The target is a DUF4440 domain-containing protein from Pseudomonadota. The site is a mostly helical surface, edged by a strand and loops, that mixes small nonpolar and aromatic side chains with charged ones.

Target sequence: MNPAFYSLATVAVLTLSLATTEPAVATDAPTLAKAASDKTAEASHAGISQPATALADTLATQIAAVDFAVFDSFNKCAAPAELKKHAAFFTENVEFYHDTGGVTWNRKDMIANTEKYACGHYRRELVAGTMKVFPVKEFGAIEQGVHRFCSFETGNCDGLADFVIVWRKQDEQWKATRVLSYGHRTAEIKTD

Starting sequence of the 63-residue minibinder: MMSRAEVDRILRALAPLDDDLSQEDYQAYSTLRYIANEAGEPLTDRQADRLRELYDRIQRRAA

Backbone model:
Amino acid sequence: MNPAFYSLATVAVLTLSLATTEPAVATDAPTLAKAASDKTAEASHAGISQPATALADTLATQIAAVDFAVFDSFNKCAAPAELKKHAAFFTENVEFYHDTGGVTWNRKDMIANTEKYACGHYRRELVAGTMKVFPVKEFGAIEQGVHRFCSFETGNCDGLADFVIVWRKQDEQWKATRVLSYGHRTAEIKTD
Amino acid sequence: MMSRAEVDRILRALAPLDDDLSQEDYQAYSTLRYIANEAGEPLTDRQADRLRELYDRIQRRAA
Repeated sequence: MNPAFYSLATVAVLTLSLATTEPAVATDAPTLAKAASDKTAEASHAGISQPATALADTLATQIAAVDFAVFDSFNKCAAPAELKKHAAFFTENVEFYHDTGGVTWNRKDMIANTEKYACGHYRRELVAGTMKVFPVKEFGAIEQGVHRFCSFETGNCDGLADFVIVWRKQDEQWKATRVLSYGHRTAEIKTD
Repeated sequence: MMSRAEVDRILRALAPLDDDLSQEDYQAYSTLRYIANEAGEPLTDRQADRLRELYDRIQRRAA
């Protein structure tokens, strides 16, 4: 992978996000359903309201939390311990599709590229208001949105891309199985 | 229900240990931290139980 990969934030490739609007947020993920069932049984016996339990267990909240966690470790991955935390959010056979960086076919190769090209160079931010979450029956969720990249060296935050992450939920853990980052482009920066 | 002050105390105690957490514990910690700090919502009783269980588990390993 050559230096042109990291200058993609400056390549003006028009991005078309044709994602359908207004996803339904499912509450039927197997682990969420188990937790809600336990609380519902207890609440039914006591006759007590359940509104606080329902808010905390939404699919959208779960995916927002895991997105934050996986990219918090990404943003700190110049430290080897943080890269290890980051890697643990992915399945061993994760596939990562980068529109100009190509494809990695497993966690080992994806993490090697992350260490070489991103750690200590960029941090990622989810662009507020762009996240959409779609349930995948008996499997997990699809997350999509827009993310921004900020260079540590320059402080420049004008790199944007569309992304998709396919999350598997198993035993109370979310792991990414597919990651797409595409439509890399430069956002216009308002200068004062 | 666990007070905000107790939540904050536990999260502060876990923060320096996060490099040493198992994958499962780190994801639980990160999720509860996000809900408490970034989403700004009070923890539910179930989430408070999970936080207390995590803290107790880590304390036992430190003993």

All structures and outcomes here are computed, so calling a design better describes its predicted interface and rests on no experiment. Each round mutates the running best and is compared with it.

The first round makes Q23E in the binder's second helix, where Gln23 rests on target Ala88 and hydrogen-bonds to its backbone. The variant comes out ahead in the prediction and becomes the running best. In a shifted pose, Glu23 keeps the Ala88 packing and trades the hydrogen bond for a salt bridge with target Lys175, while binder Thr31 reaches target Val66. The new charge pair probably explains the gain.

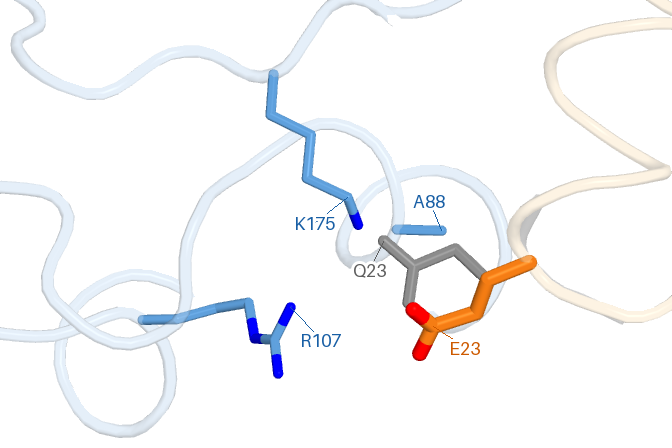
Q23E near target Ala88, Arg107 and Lys175, with the old side chain gray, the new one orange and target residues blue. In every panel, a dashed line is a polar contact in that particular model; a bond that most other predictions lack is treated as absent in the text.

Round 2 tries Q27W. Binder Gln27 lies against target Phe89, Gln173 and Trp174, hydrogen-bonding to the Trp174 backbone. The predicted effect is strongly negative, and no reliable pose emerges. Tryptophan may be too bulky here, and it lacks the amide that made the bond.

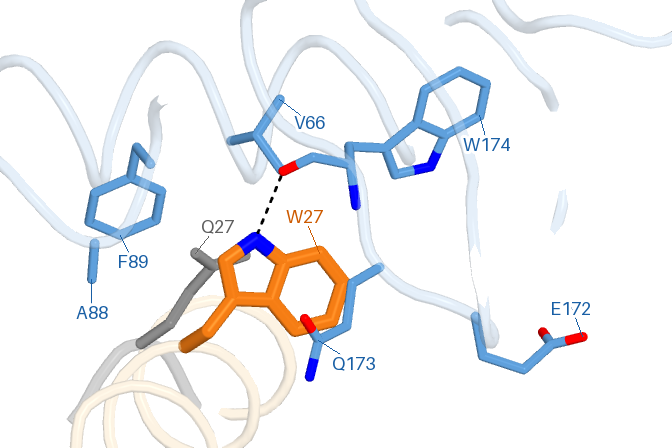
Q27W with target Phe89, Gln173 and Trp174.

Next comes D19L/E24Q. Binder Asp19, in the first helix, forms a salt bridge with target Lys85 despite sitting near the like-charged Glu82, and binder Glu24 touches target Gln173. This pair scores far below the running best, and the model cannot place it with confidence. Losing the bridge is a plausible cause, but either mutation could contribute.

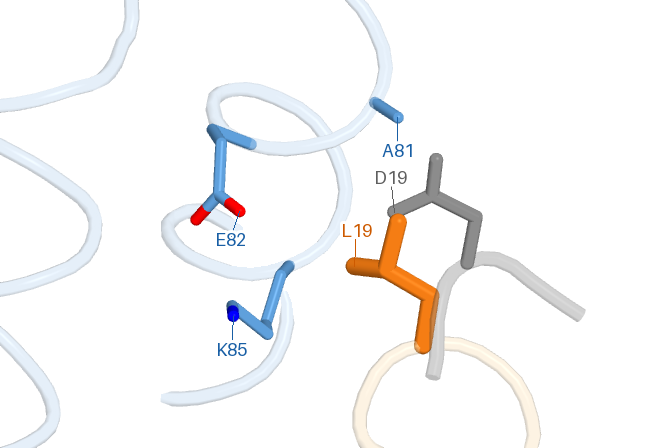
D19L beside target Ala81, Glu82 and Lys85.

In round 4, D18K replaces binder Asp18, the other acid paired with target Lys85. It comes out far behind in the prediction, with no dependable pose. Reversing the charge probably turns attraction to Lys85 into repulsion.

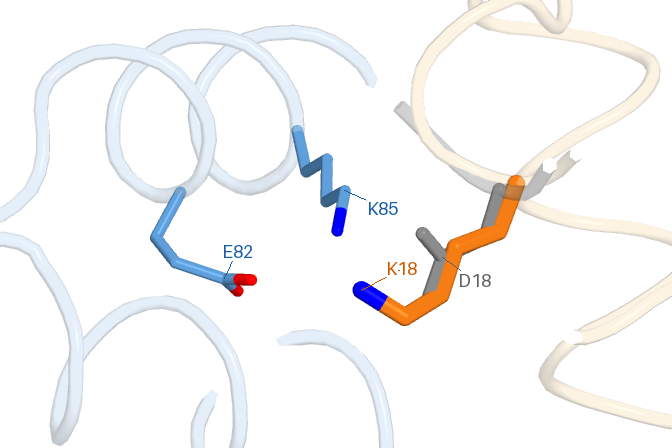
D18K overlaid on the earlier pose, near target Glu82 and Lys85.

Round 5 makes R46K in the third helix, where binder Arg46 now forms a salt bridge with target Glu172. The predicted effect is about neutral, and arginine stays. Lys46 only grazes target Asp57, which suggests that the lost bridge contributes little.

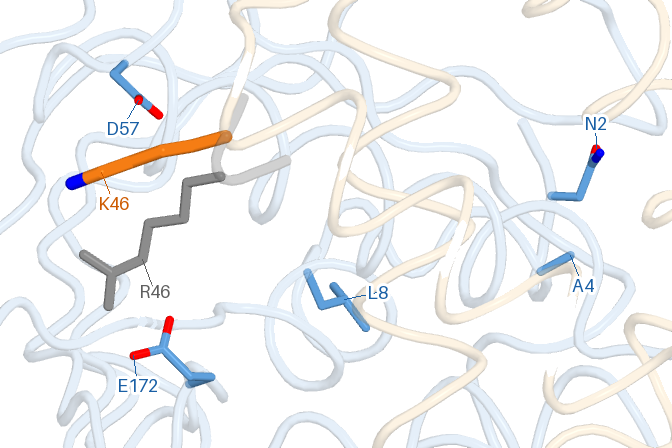
R46K with target Asp57 and Glu172.

D18R/A39R changes binder Asp18, partner of target Lys85, together with Ala39, a binder loop residue with no consistent contact. The variant scores below the running best. The pose moves, and Arg18 pairs with target Glu82 but sits near the positive Lys76 and Lys85. Arg39 just brushes target Thr61, and binder Arg46 loses its bridge. Repulsion at position 18 would fit round 4, though this round does not isolate it.

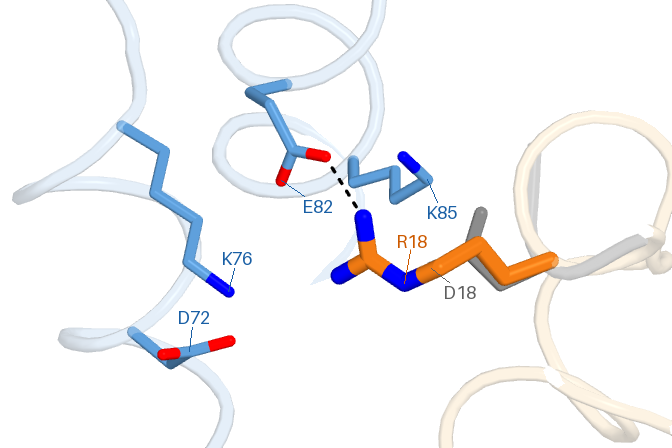
D18R among target Asp72, Lys76, Glu82 and Lys85.

Round 7 combines T44W/R46H. Binder Thr44 is a loop residue without a steady partner, and Arg46 bridges to target Glu172. The predicted effect is sharply negative, leaving the pose uncertain. Since the bridge seemed dispensable in round 5, the bulky tryptophan or the histidine itself may be responsible.

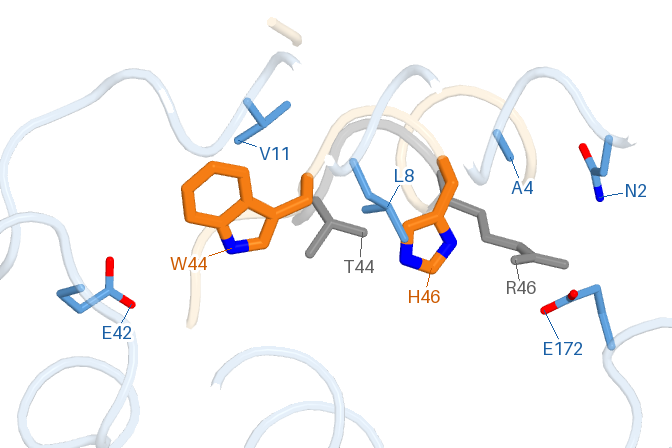
T44W/R46H overlaid on the earlier pose, with target Glu42 and Glu172.

D19Q/Y26Q alters two binder residues that meet target Lys85: Asp19 pairs with its charge, and Tyr26 lies against it and Phe89. The design falls far behind in the prediction and has no trustworthy pose. A salt bridge and an aromatic surface disappear together, so their costs cannot be separated.

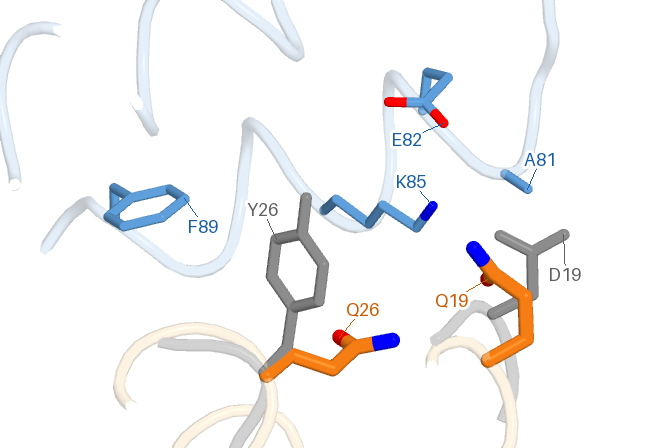
D19Q/Y26Q overlaid on the earlier pose, with target Glu82, Lys85 and Phe89.

Round 9 makes E24R, reversing the charge of the second-helix residue that touches target Gln173. It scores far above the running best and takes its place. Arg24 hydrogen-bonds to the backbone of target Asp171, while binder Glu38 leaves target Phe68. A long, positive side chain probably suits the acidic loop of Asp171 and Glu172 better than another acid does.

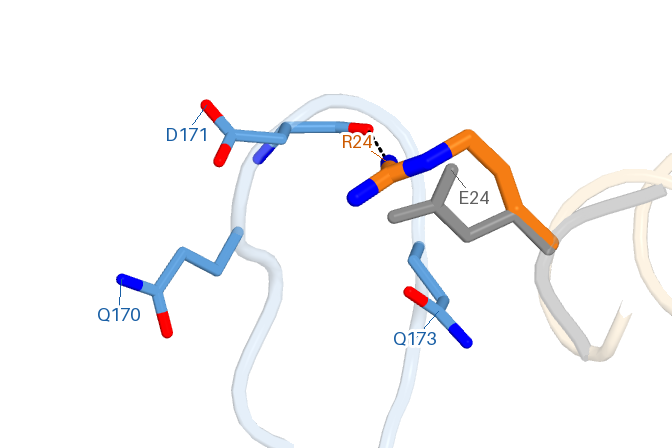
E24R beside target Gln170, Asp171 and Gln173.

With R46E, round 10 returns to binder Arg46, which pairs with target Glu172 and now also lies near the like-charged Lys169. The predicted effect is negative. Glu46 finds no lasting partner. Binder Glu38 regains target Phe68, but binder Thr31 and Ile35 lose target Val66 and Ala65. Given the neutral lysine result, placing an acid near Glu172 may matter more than losing the bridge.

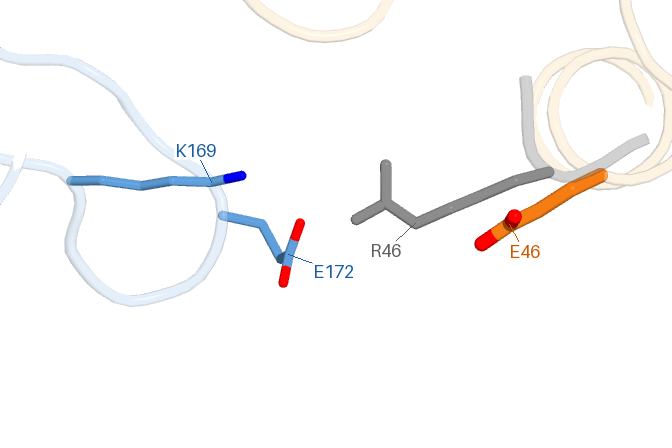
R46E with target Lys169 and Glu172.

Round 11 tests E23M, where binder Glu23 contacts target Ala88 and bridges to Lys175. This one comes out well behind in the prediction. Met23 packs against target Ala88 and Phe89, but the pose shifts, and binder Thr31 and Ile35 lose contacts along the target helix. Extra nonpolar packing apparently cannot replace the charge pair.

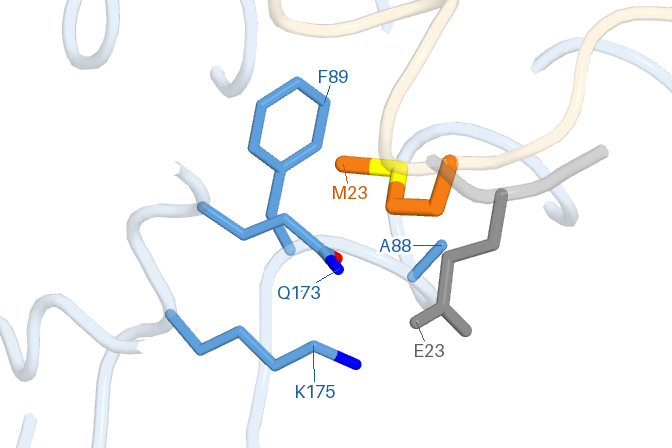
E23M among target Ala88, Phe89, Gln173 and Lys175.

D19H/E23Q replaces the binder acids paired with target Lys85 and Lys175, respectively. The result scores below the running best. His19 touches target Ala81, Glu82 and Lys85 and hydrogen-bonds to Glu82, while Gln23 meets target Ala88 and Gln173. Both bridges are gone, as is one that binder Arg33 had made with target Asp72. Round 1 suggests that the return to Gln23 explains at least part of the drop.

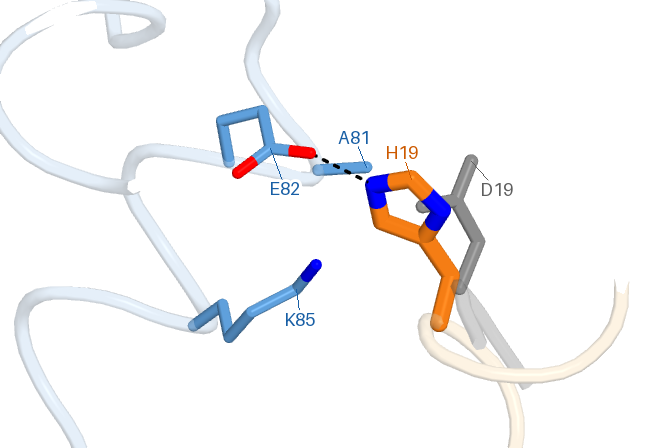
D19H with target Ala81, Glu82 and Lys85.

Round 13 makes Y26I, changing the binder ring that spans target Lys85 and Phe89. The predicted effect is large and negative. Ile26 reaches only Lys85, and binder Ile35 loses target Thr61. The short, branched side chain seems unable to cover the same surface.

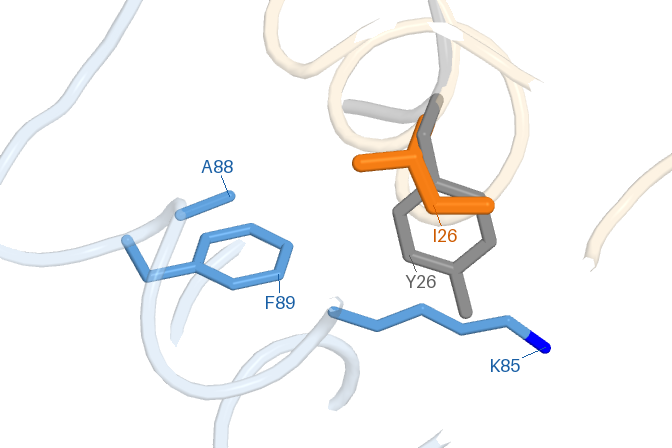
Y26I near target Lys85, Ala88 and Phe89.

Y26W puts a larger ring in place of the same tyrosine against target Lys85 and Phe89. It scores far below the running best. Trp26 keeps both partners, while binder Arg33 loses target Asp72 and binder Gln47 gains a hydrogen bond to target Asp57. These contacts do not explain so large a drop, though ring shape or the missing hydroxyl may matter.

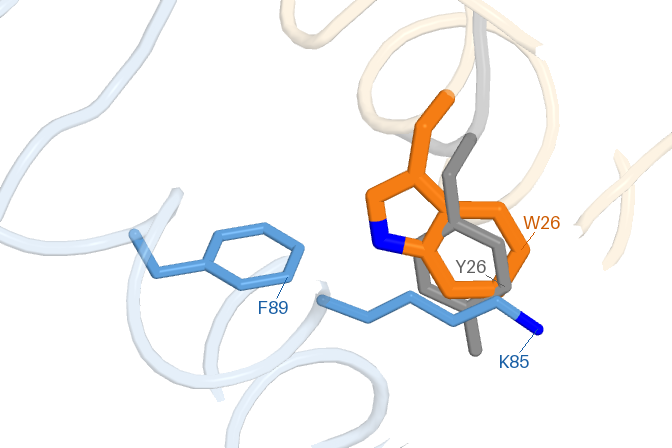
Y26W against target Lys85 and Phe89.

Round 15 introduces E38A/A39R at the end of the second helix and the following loop. Binder Glu38 now touches target Pro30, and Ala39 grazes target Lys34. The pair comes out ahead in the prediction and is carried forward. In a shifted pose, Ala38 lightly contacts target Ala43, Ala46 and Leu55, and Arg39 lies on target Ala52. Binder Asp18 gains a bridge to target Lys34, while binder Arg33 leaves target Asp72 for Asp38, near the like-charged Lys34. The binder may settle better against this alanine-rich surface, but neither mutation can be credited alone.

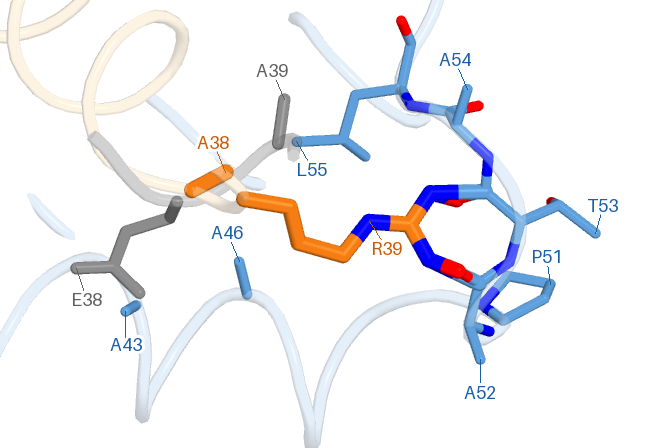
E38A/A39R with target Ala43, Ala46, Ala52 and Leu55.

Y34R follows in the second helix. Binder Tyr34 now nestles among target Glu42, His45, Ala46, Ala64, Ala65 and Phe68, hydrogen-bonding to His45, Ser49 and the Ala46 backbone. The predicted effect is heavily negative, and no convincing pose remains. A flexible, charged chain probably fills this largely nonpolar pocket poorly.

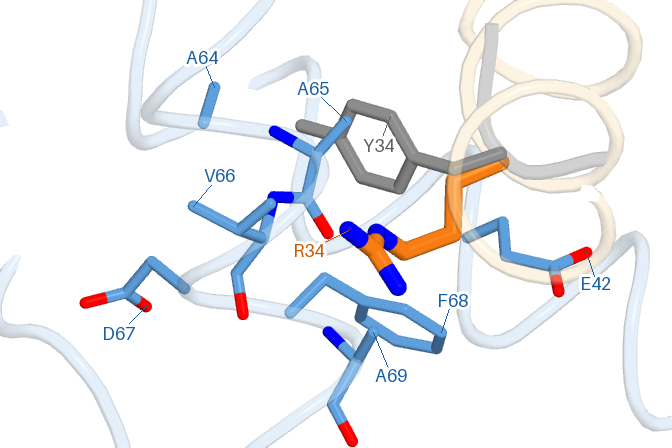
Y34R overlaid on the earlier pose, with target Glu42, Ala64, Ala65 and Phe68.

Round 17 makes R50K in the third helix, where binder Arg50 only skims target Glu172. The variant scores below the running best. Lys50 rests on target Leu55 and the pose changes. Binder Arg33 regains target Asp72 and Arg39 hydrogen-bonds to target Thr61, but binder Asp18 and Thr31 lose target Lys34 and Val66. The cost may come from this rearrangement, since the old contact was so light.

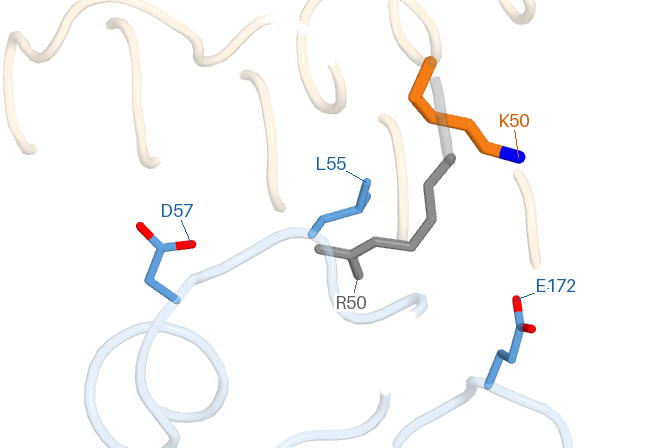
R50K with target Leu55, Asp57 and Glu172.

Round 18 tries Y34H on the binder tyrosine that fills the pocket beside target Phe68 and hydrogen-bonds to His45, Ser49 and the Ala46 backbone. It lands far behind in the prediction, without a credible pose. Histidine is aromatic, but probably too short and polar to supply both the packing and the bonds.

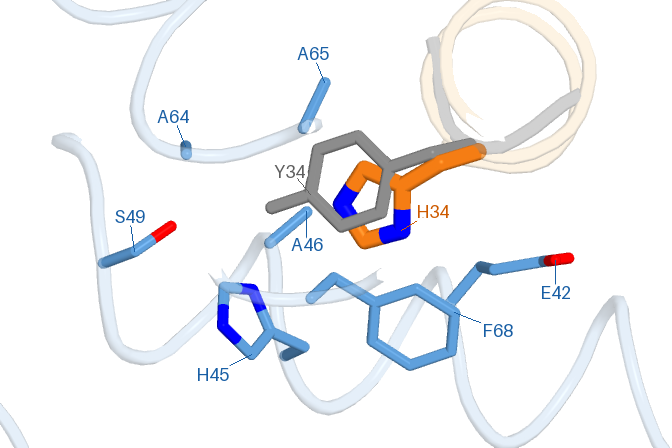
Y34H overlaid on the earlier pose, with target His45, Ala46, Ser49 and Phe68.

The overall best is the round 15 design, carrying Q23E/E24R/E38A/A39R. It scores far above the start, and its interface is predicted with confidence.

Final sequence: MMSRAEVDRILRALAPLDDDLSERDYQAYSTLRYIANARGEPLTDRQADRLRELYDRIQRRAA

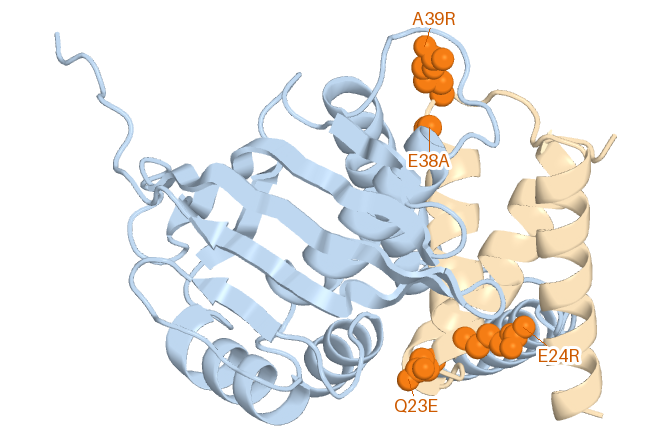
The final complex, with the target pale blue, the binder pale orange and side chains that differ from the start as orange spheres.

For this target, the predictions favor an interface carried by the binder's second helix. They favor tyrosine at 34 in the pocket lined by target His45, Ala65 and Phe68, tyrosine at 26 across target Lys85 and Phe89, and glutamine at 27 bonded to the target's Trp174 backbone. Every replacement tried at these positions is predicted to be much worse, even the aromatic ones.

Around that core, the predictions favor matched charges: glutamate at 23 for target Lys175, aspartate at 18 for target Lys85 and Lys34, and probably aspartate at 19 for Lys85, though it was never changed alone. Arginine suits position 24 near the target's acidic loop, although in the final model it rests on target Gln173 without the earlier hydrogen bond. Ala38 and Arg39 are favored as a pair, arginine is preferred to lysine at 50, and either serves at 46. The predictions argue against a positive charge at 18, a neutral residue at 23, an acid at 24 or 46, and tryptophan at 26 or 27.